# Side-chain swaps in an antibody Fv against ribosomal protein L38

The target was the eukaryotic 60S ribosomal protein L38: MPKQIHEIKDFLLTARRKDAHSVKIKKSRDVVKFKVRCSKYLYTLCVSDAEKADKLKQSLPPGLSVQDL

The starting Fv, with its heavy (H:) and light (L:) chains each numbered sequentially: VH: QVQLVQSGAEVKKPGASVKVSCKASGYTSTLADMNWMRQAPGQGLEWMGWILEQFGTTKYADKFQGRVTFTLDTSISTAYMELSRLRSDDTAVYYCARFDLFDPDKQYWGQGTLVTVSS VL: DVVMTQSPLSLPVTLGQPASISCRSSQSLLNSDGYNYLHWYLQKPGQSPQLLIYKVSNRASGVPDRFSGSGSGTDFTLKISRVEAEDVGVYYCMQTSVLPATFGQGTKLEIK

A model of the two together, with the target as the first chain:
Amino acid sequence: MPKQIHEIKDFLLTARRKDAHSVKIKKSRDVVKFKVRCSKYLYTLCVSDAEKADKLKQSLPPGLSVQDL
Amino acid sequence: QVQLVQSGAEVKKPGASVKVSCKASGYTSTLADMNWMRQAPGQGLEWMGWILEQFGTTKYADKFQGRVTFTLDTSISTAYMELSRLRSDDTAVYYCARFDLFDPDKQYWGQGTLVTVSS
Amino acid sequence: DVVMTQSPLSLPVTLGQPASISCRSSQSLLNSDGYNYLHWYLQKPGQSPQLLIYKVSNRASGVPDRFSGSGSGTDFTLKISRVEAEDVGVYYCMQTSVLPATFGQGTKLEIK
């Protein structure tokens, strides 16, 4: 079941969890969605600011599998 | 070896604004948020909010929402807290504190800035 | 807002004796990740607050092992096994589990 994250800080902390496996990034017209797959849940953050979305992508853990959709 | 140095004491009249600076020296490339706290004379600590470094996103305690603004100037490694529409009960020592996002042991506090609001 | 209540508010202690400070929260500080985000600070006279204990029981770097923390949920305790002169100041608990972050009102420790 997906869960929503509302803050960039919380997403960064979630992506650093030991049970975080991968991140999917989907760009749409108005937002960029970041989805981190953890063992139990899929966590979703919506970022509407393109500059912040680019910085977040660059700030993801280096060992985490990242898929741009 | 991070050190936070805040701007000097200020005296303000009610209704004015104050802008306190917090300059980081030393290596600061880790992800962190800059927190702001205050402490009225003879009283305890009160959290005002944070600004997330590199992203500039902010969270303000509801009590200060609409009166406080946090900003960053990354070119000079300086954070700012601006508090508007000052009242006498805003008299306090204001602290900046850098909290590393991933290592809670890495906390650095500024020396504090006394802001006095008197008529 | 989560209210943090410390007791005692004034703690006179004889040098070399133990001290204990209680911190109670108005709601559980246990987060979904299994941690209680409860921290302890010491503010020595004329200084900025300094971190002593983070996440209930973890000593910050450079903090002597005579300081220990315990508790969970809503009840937390800071203990000093043998009080030394350098331990004087005001002790605060702080929670960061629920925004806004909140502090206890402080416990002033002094040597009697």
């Amino acid at each position: 079941m997906p869960k929503q994250i509302h803050e960039i800080k919380d997403f960064l902390l979630t992506a650093r969890r030991k049970d975080a496996h991968s991140v999917k990034i989907k760009k749409s017209r108005d937002v960029v969605k970041f989805k981190v797959r953890c063992s139990k849940y899929l966590y979703t953050l919506c970022v509407s600011d393109a500059e912040k979305a680019d910085k977040l992508k660059q700030s993801l853990p280096p060992g985490l599998s990242v898929q741009d959709l | 070896q991070v050190q936070l140095v805040q701007s000097g004491a200020e005296v303000k009249k009610p209704g004015a604004s104050v802008k306190v600076s917090c300059k980081a020296s030393g290596y600061t490339s880790t992800l962190a948020d800059m927190n702001w706290m205050r402490q009225a004379p003879g009283q305890g600590l009160e959290w005002m909010g944070w600004i997330l470094e590199q992203f500039g996103t902010t969270k303000y305690a509801d009590k200060f929402q609409g009166r406080v603004t946090f900003t960053l100037d990354t070119s000079i490694s300086t954070a700012y807290m601006e508090l508007s529409r000052l009242r006498s009960d805003d008299t306090a020592v204001y602290y900046c504190a850098r909290f590393d996002l991933f290592d809670p042991d890495k906390q650095y506090w500024g020396q504090g800035t006394l802001v006095t609001v008197s008529s | 807002d989560v209210v943090m209540t410390q007791s005692p508010l004034s703690l006179p202690v004889t040098l070399g004796q133990p001290a204990s400070i209680s911190c109670r929260s108005s709601q559980s500080l246990l987060n979904s990740d299994g941690y209680n985000y409860l921290h302890w600070y010491l503010q020595k006279p004329g200084q900025s607050p300094q971190l002593l204990i983070y996440k209930v029981s973890n000593r910050a770097s450079g903090v002597p092992d005579r300081f220990s923390g315990s508790g969970s949920g809503t009840d937390f305790t800071l203990k000093i096994s043998r009080v030394e002169a350098e331990d004087v100041g005001v002790y605060y608990c702080m929670q960061t589990s629920v925004l806004p972050a909140t502090f206890g009102q402080g416990t002033k420790l002094e040597i009697k």

All structures and effects on binding were computed from a model's view of the interface, and none was measured.

## Variant 1: H:Leu31 to Phe, H:Thr57 to Ser, H:Lys59 to Glu

Swapping H:Leu31 to Phe, H:Thr57 to Ser and H:Lys59 to Glu made predicted binding far weaker than for the starting design. H:Leu31 in CDR-H1 had rested against target Leu12. In CDR-H2, H:Thr57 had touched target Lys52, and H:Lys59 had formed a salt bridge with target Glu7. The variant could not be placed reliably. Repulsion between the two glutamates was plausible, but no swap was isolated.

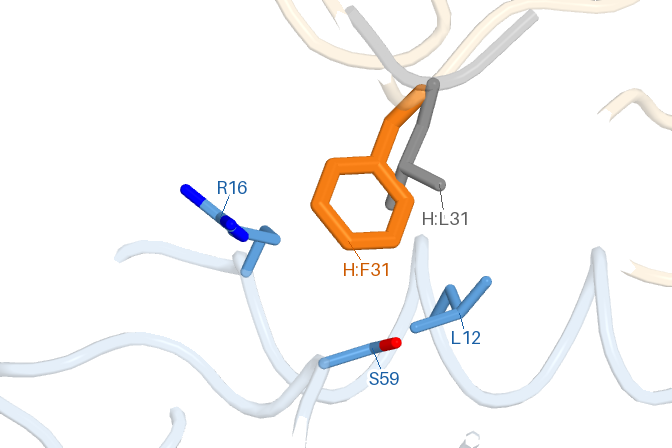
H:Leu31 to Phe, with the old side chain gray, the new one orange, and target Leu12, Arg16 and Ser59 blue. These views use one predicted model apiece and draw its polar contacts as dashes; the text follows the consensus of the predictions, so the two can differ.

## Variant 2: H:Leu101 to Lys

H:Leu101 to Lys, in CDR-H3, was predicted to be strongly deleterious. The leucine had packed against Lys9 and Leu12 on a target helix, and no dependable binding mode emerged without it. A positive charge probably suited neither the hydrophobic contact nor the nearby target lysine.

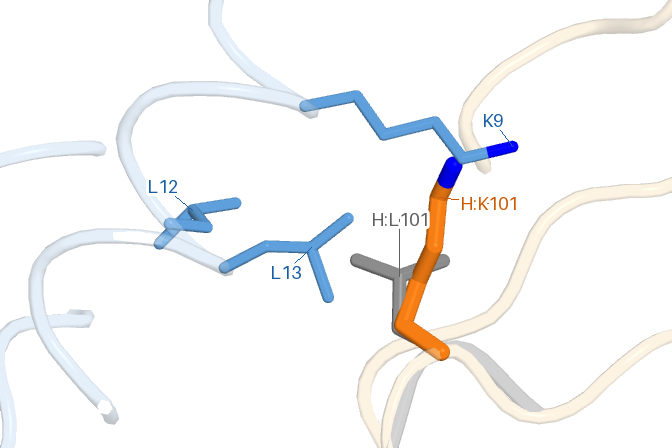
H:Leu101 to Lys, overlaid on the earlier pose beside target Lys9, Leu12 and Leu13.

## Variant 3: H:Phe55 to Asp

With H:Phe55 to Asp in CDR-H2, predicted binding was much weaker. The ring had spanned two target helices, touching Ile8 and Leu12 on one and Lys55 and Leu56 on the other. The variant's placement was uncertain, but a short, charged side chain seemed a poor cover for this largely hydrophobic patch.

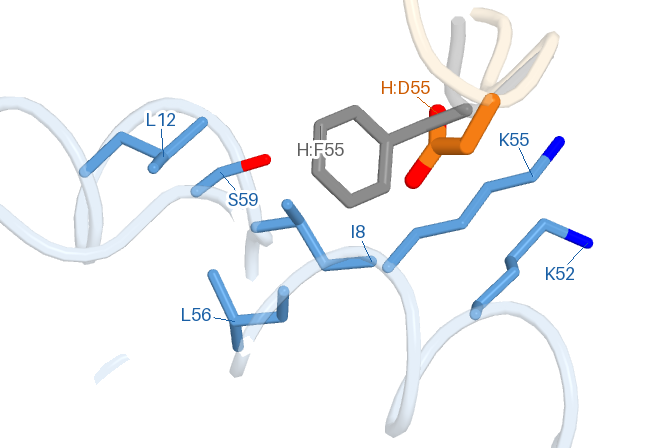
H:Phe55 to Asp, superposed on the earlier pose with target Ile8, Leu12, Lys55 and Leu56.

## Variant 4: H:Leu101 to Gln

H:Leu101 to Gln also weakened predicted binding sharply. The model gave no trustworthy arrangement to replace the leucine's packing on target Lys9 and Leu12. Since glutamine carries no charge, lost hydrophobic contact explained both swaps at this position better than repulsion alone.

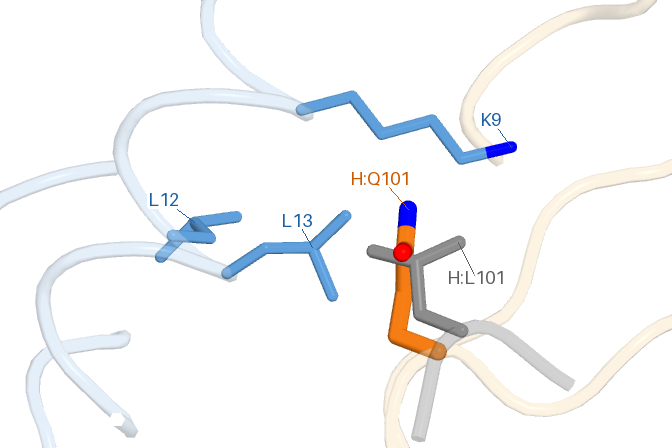
H:Leu101 to Gln near target Lys9, Leu12 and Leu13.

## Variant 5: H:Phe55 to Leu

The swap of H:Phe55 to Leu was predicted to be highly deleterious. Leucine kept the position hydrophobic, yet the complex was no longer modelled with confidence. Reaching target Ile8, Leu12, Lys55 and Leu56 together may have required the size and flat face of the ring.

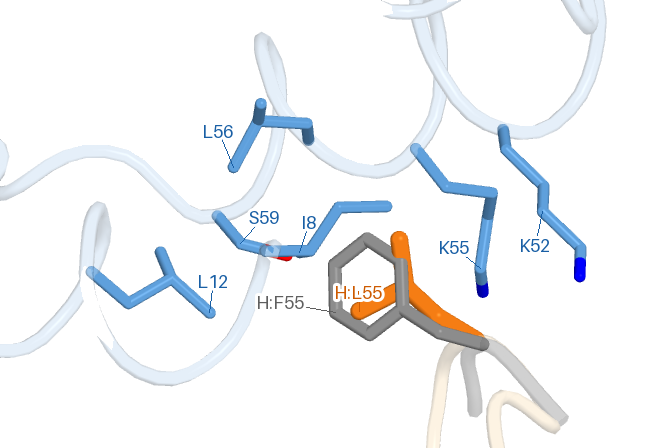
H:Phe55 to Leu among target Ile8, Leu12, Lys55 and Leu56.

## Variant 6: H:Asp33 to Gln

Changing H:Asp33 to Gln in CDR-H1 left predicted binding far weaker, so the starting design remained the best design so far. The aspartate had formed a salt bridge with target Lys9, while the variant had no reliable pose. Glutamine both removed the charge and lengthened the side chain, and either could have mattered.

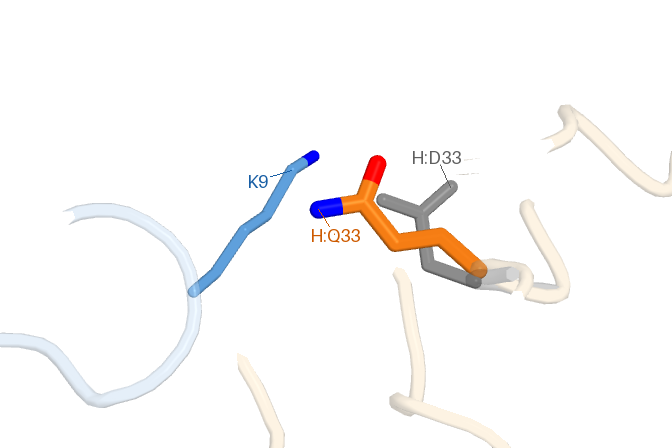
H:Asp33 to Gln, laid onto the earlier pose next to target Lys9.

## Variant 7: H:Gln54 to Trp

H:Gln54 to Trp, in CDR-H2, was predicted to be beneficial and was carried forward. Tryptophan kept the glutamine's backbone hydrogen bond to target Lys55 and added packing against target Lys55 and Gln58. Elsewhere, H:Leu31 eased away from target Leu12, and H:Leu52 from target Ile8. The broad indole, well suited to lying along long polar side chains, apparently outweighed those losses.

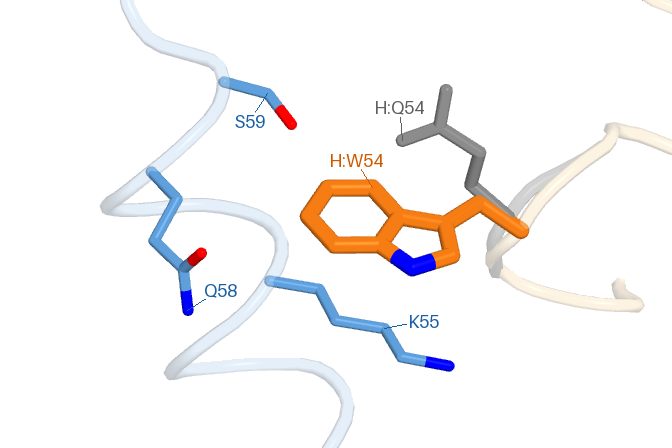
H:Gln54 to Trp with target Lys55, Gln58 and Ser59.

## Variant 8: H:Leu31 to Ser, H:Trp54 to Glu, H:Lys59 to Tyr

Together, H:Leu31 to Ser, H:Trp54 to Glu and H:Lys59 to Tyr gave much weaker predicted binding than the best design so far. H:Leu31 had only grazed target Leu12 and Ser59, so losing the indole packing or the salt bridge to target Glu7 seemed the likelier cause. With combined swaps and no credible pose, this remained a guess.

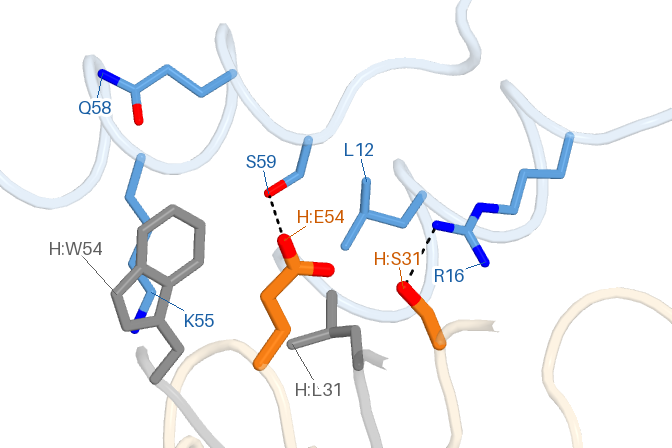
H:Trp54 to Glu and H:Leu31 to Ser, with target Leu12, Arg16, Lys55, Gln58 and Ser59.

## Variant 9: H:Leu101 to Gln

H:Leu101 to Gln, now in the design carrying H:Trp54, was again predicted to be strongly deleterious. The leucine had still sat against target Lys9 and Leu12, and glutamine again left the docking unresolved. Extra packing in CDR-H2 evidently could not make up for this change in CDR-H3.

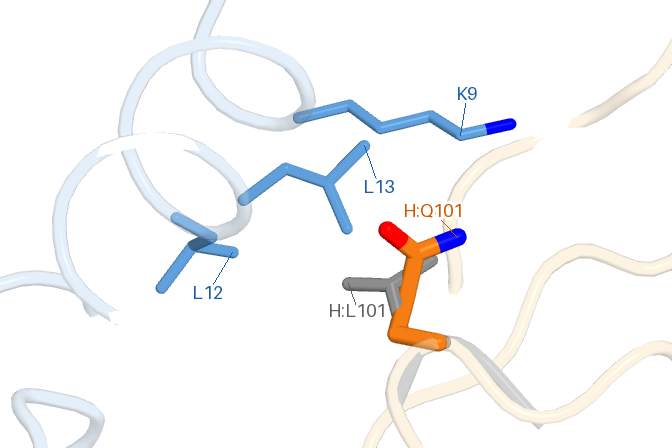
H:Leu101 to Gln, overlaid on the earlier pose with target Lys9, Leu12 and Leu13.

## Variant 10: H:Trp54 to Gln, H:Thr57 to Ile, H:Phe102 to Tyr

After H:Trp54 to Gln, H:Thr57 to Ile and H:Phe102 to Tyr, predicted binding was weaker. H:Gln54 kept only the backbone hydrogen bond to target Lys55. H:Ile57 packed against target Ile8, whereas threonine had brushed target Lys52. In CDR-H3, H:Tyr102 stayed on target Arg16 but left Leu12 and Leu13 for Leu60, Pro61 and Pro62, hydrogen bonding to the backbone of target Ser59.

Neighbours shifted too: H:Phe55 traded target Leu12 and Lys52 for Ser59, and H:Leu101 lost target Lys9 while gaining a backbone hydrogen bond to Arg16. This drift may have added to the cost of undoing the tryptophan swap.

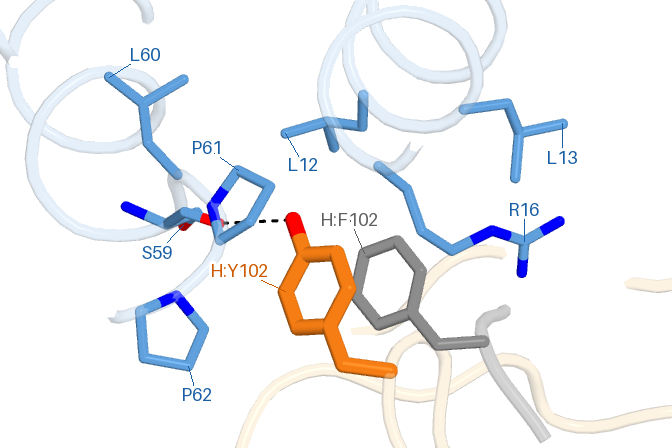
H:Phe102 to Tyr with target Leu12, Leu13, Arg16 and Ser59 through Pro62.

## Variant 11: L:Leu99 to Tyr

With L:Leu99 to Tyr in CDR-L3, predicted binding was stronger, and this became the best design so far. Leucine had made no lasting target contact, whereas tyrosine packed against target Asp10 and hydrogen bonded to it. Its longer reach and hydroxyl probably suited the carboxylate. Packing also appeared between H:Asp33 and target Lys9, H:Trp50 and target Glu7, and H:Leu52 and target Ile8, while H:Phe55 lost touch with target Lys52.

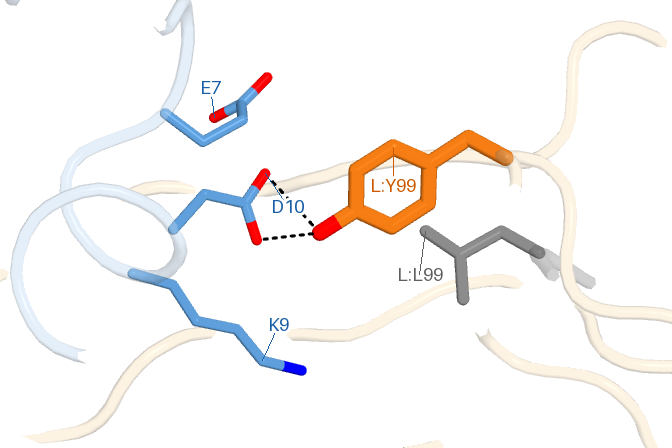
L:Leu99 to Tyr beside target Glu7, Lys9 and Asp10.

## Variant 12: H:Asp33 to Asn

H:Asp33 to Asn was predicted to be severely deleterious. Aspartate had both packed against target Lys9 and paired with its charge, and the variant found no convincing pose. Asparagine is nearly the same size, so the lost charge or a poorly accommodated amide seemed more likely than bulk to explain the result in this design.

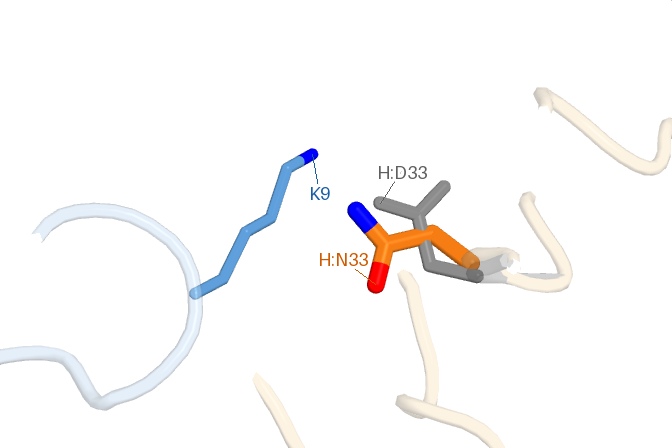
H:Asp33 to Asn, superposed on the earlier pose near target Lys9.

## Variant 13: H:Asp33 to Ser, H:Gln107 to Glu, L:Ser32 to Asp

The combination of H:Asp33 to Ser, H:Gln107 to Glu and L:Ser32 to Asp was predicted to be beneficial, and all three swaps were kept. In CDR-L1, L:Ser32 had hydrogen bonded to target Arg17 and Tyr43. Aspartate kept the Tyr43 bond, packed against Tyr41 and Tyr43, and formed a salt bridge with Lys3, all on target strands.

H:Ser33 still touched target Lys9 but lacked the salt bridge, and H:Trp54 lost its packing on target Gln58. Position H:107 in CDR-H3 made no steady contact before or after. The new light-chain charge pair might have offset the lost one, though no swap could be credited alone.

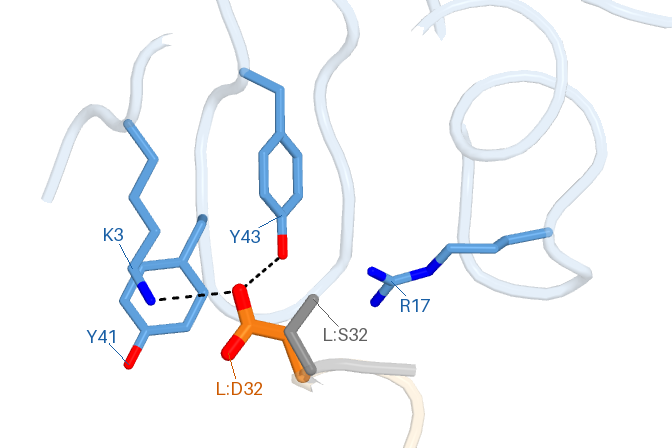
L:Ser32 to Asp with target Lys3, Arg17, Tyr41 and Tyr43.

## Variant 14: H:Ser33 to Thr

H:Ser33 to Thr was predicted to be neutral, and serine stayed. Both residues packed against target Lys9. A negative charge was thus apparently dispensable here, and small hydroxyl side chains may have fitted better than amides, although the amides had been tried only in designs lacking L:Asp32.

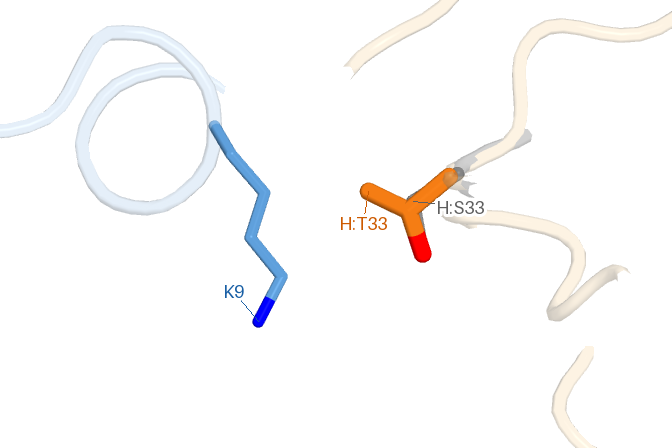
H:Ser33 to Thr next to target Lys9.

## Variant 15: H:Trp50 to Asp, H:Phe55 to Asp, H:Thr57 to Glu

Introducing H:Trp50 to Asp, H:Phe55 to Asp and H:Thr57 to Glu into CDR-H2 made predicted binding far weaker. H:Trp50 had lain against target Glu7 and Lys9, H:Phe55 across the two helices, and H:Thr57 against target Lys52. Despite the nearby target lysines, the acidic loop yielded no reliable complex. H:Phe55 to Asp had been very damaging alone and could have sufficed here.

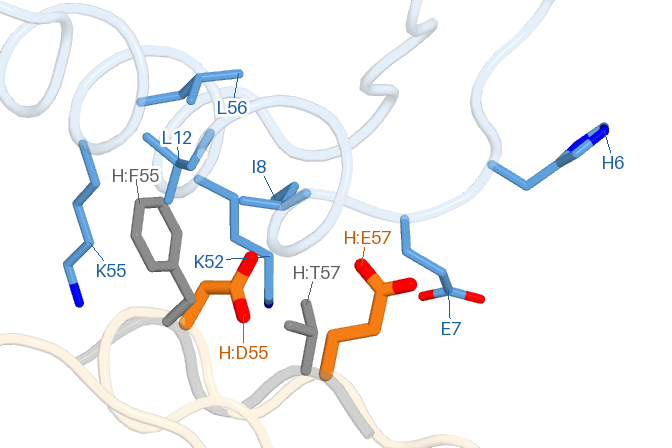
H:Phe55 to Asp and H:Thr57 to Glu, laid onto the earlier pose with target Glu7, Ile8, Leu12, Lys52, Lys55 and Leu56.

## Variant 16: H:Phe102 to Trp

Swapping H:Phe102 to Trp left predicted binding about the same, so phenylalanine was retained. Tryptophan held on to target Leu12 and Arg16 but lost Leu13, while H:Trp54 regained target Gln58. The site seemed to accept a larger aromatic ring without profiting from it.

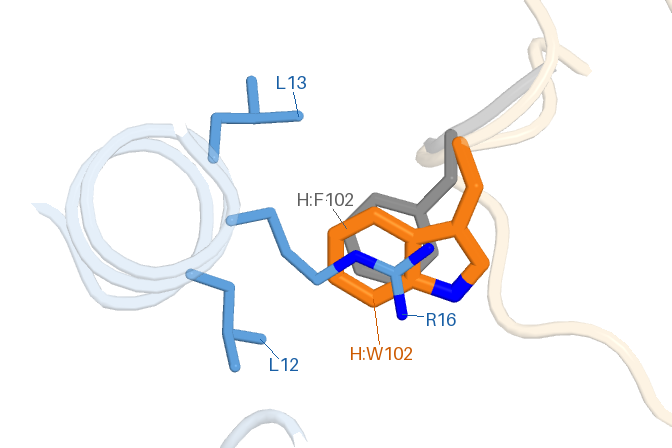
H:Phe102 to Trp beside target Leu12, Leu13 and Arg16.

## Variant 17: H:Leu52 to Phe, H:Lys59 to Asn, L:Asp32 to Trp

H:Leu52 to Phe, H:Lys59 to Asn and L:Asp32 to Trp were jointly predicted to be highly deleterious. The Fv adopted a different pose. Position H:52 in CDR-H2 moved from target Ile8 and Lys9 to Leu12 and Ser59, and H:Asn59 touched target Gln58 and bonded to its backbone. L:Trp32 lay on another target patch that included Lys27, Val31, Val32 and Ala50. Losing the salt bridges to target Glu7 and Lys3 while adding bulk may have dislodged the original arrangement.

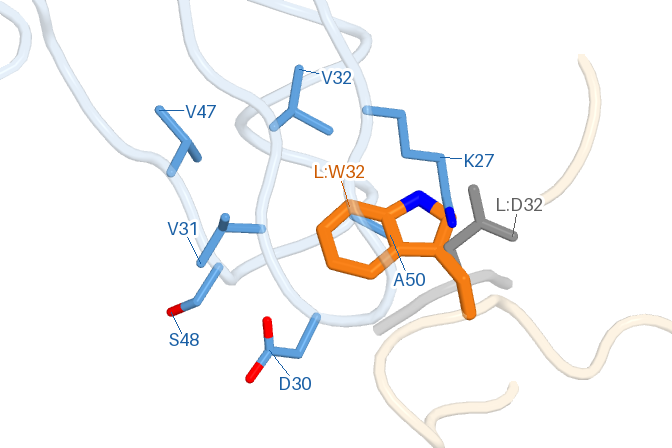
L:Asp32 to Trp, with the old binder laid onto the new pose near target Lys27, Asp30, Val31, Val32, Ser48 and Ala50.

## Variant 18: H:Phe55 to Leu

When H:Phe55 to Leu was repeated in the best design so far, predicted binding was again much weaker. The ring had still covered target Ile8, Leu12, Lys55 and Leu56, and with leucine the model could not settle on a pose. Gains elsewhere had apparently not reduced the dependence on this ring.

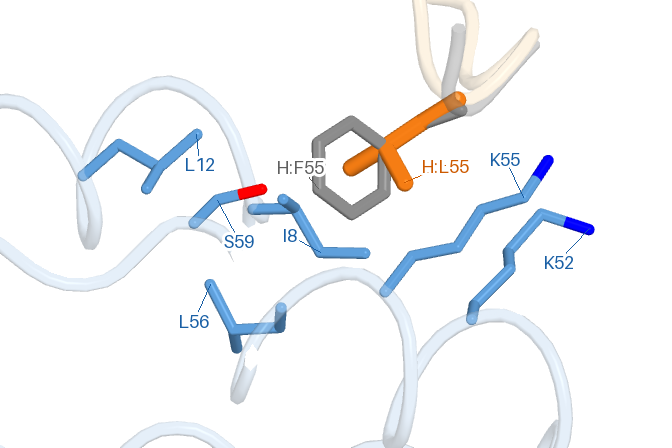
H:Phe55 to Leu, overlaid on the earlier pose among target Ile8, Leu12, Lys55 and Leu56.

## The final design and what the predictions favored

Variant 13 was the best overall, with far stronger predicted binding than the start and a confidently modelled interface. It carried H:Asp33 to Ser, H:Gln54 to Trp, H:Gln107 to Glu, L:Ser32 to Asp and L:Leu99 to Tyr.

Its sequence was: VH: QVQLVQSGAEVKKPGASVKVSCKASGYTSTLASMNWMRQAPGQGLEWMGWILEWFGTTKYADKFQGRVTFTLDTSISTAYMELSRLRSDDTAVYYCARFDLFDPDKEYWGQGTLVTVSS VL: DVVMTQSPLSLPVTLGQPASISCRSSQSLLNDDGYNYLHWYLQKPGQSPQLLIYKVSNRASGVPDRFSGSGSGTDFTLKISRVEAEDVGVYYCMQTSVYPATFGQGTKLEIK

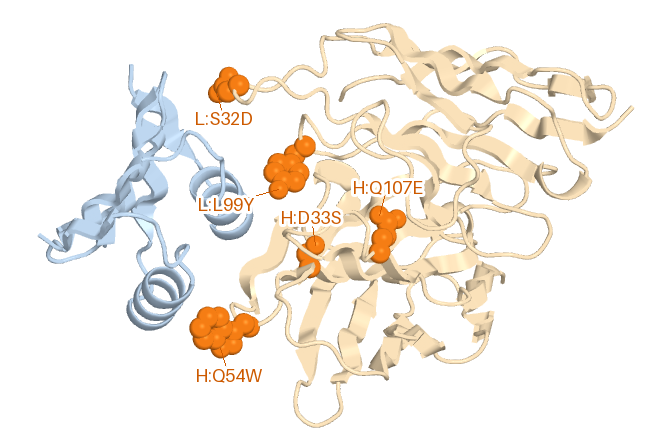
The whole final complex, with the target pale blue, the binder pale orange, and side chains that differ from the start as orange spheres.

The predictions favored a hydrophobic core on the target's helices: phenylalanine at H:55 across Ile8, Leu12, Lys55 and Leu56, leucine at H:101 on Lys9 and Leu12, and phenylalanine or tryptophan at H:102 on Leu12 and Arg16. H:Trp50 and H:Leu52 packed around target Lys9, though neither was varied alone. Tryptophan at H:54 against target Lys55 and tyrosine at L:99 bonding to target Asp10 each strengthened predicted binding on its own.

Around that core, the favored design paired H:Lys59 with target Glu7 and L:Asp32 with target Lys3, although the evidence for both came from combined swaps. At H:33, facing target Lys9, the predictions accepted aspartate or, in the later design, serine or threonine.

They disfavored aspartate or even leucine at H:55, polar or charged residues like glutamine and lysine at H:101, amides at H:33, and combinations that stripped aromatic rings from CDR-H2 or broke the salt bridge to target Glu7.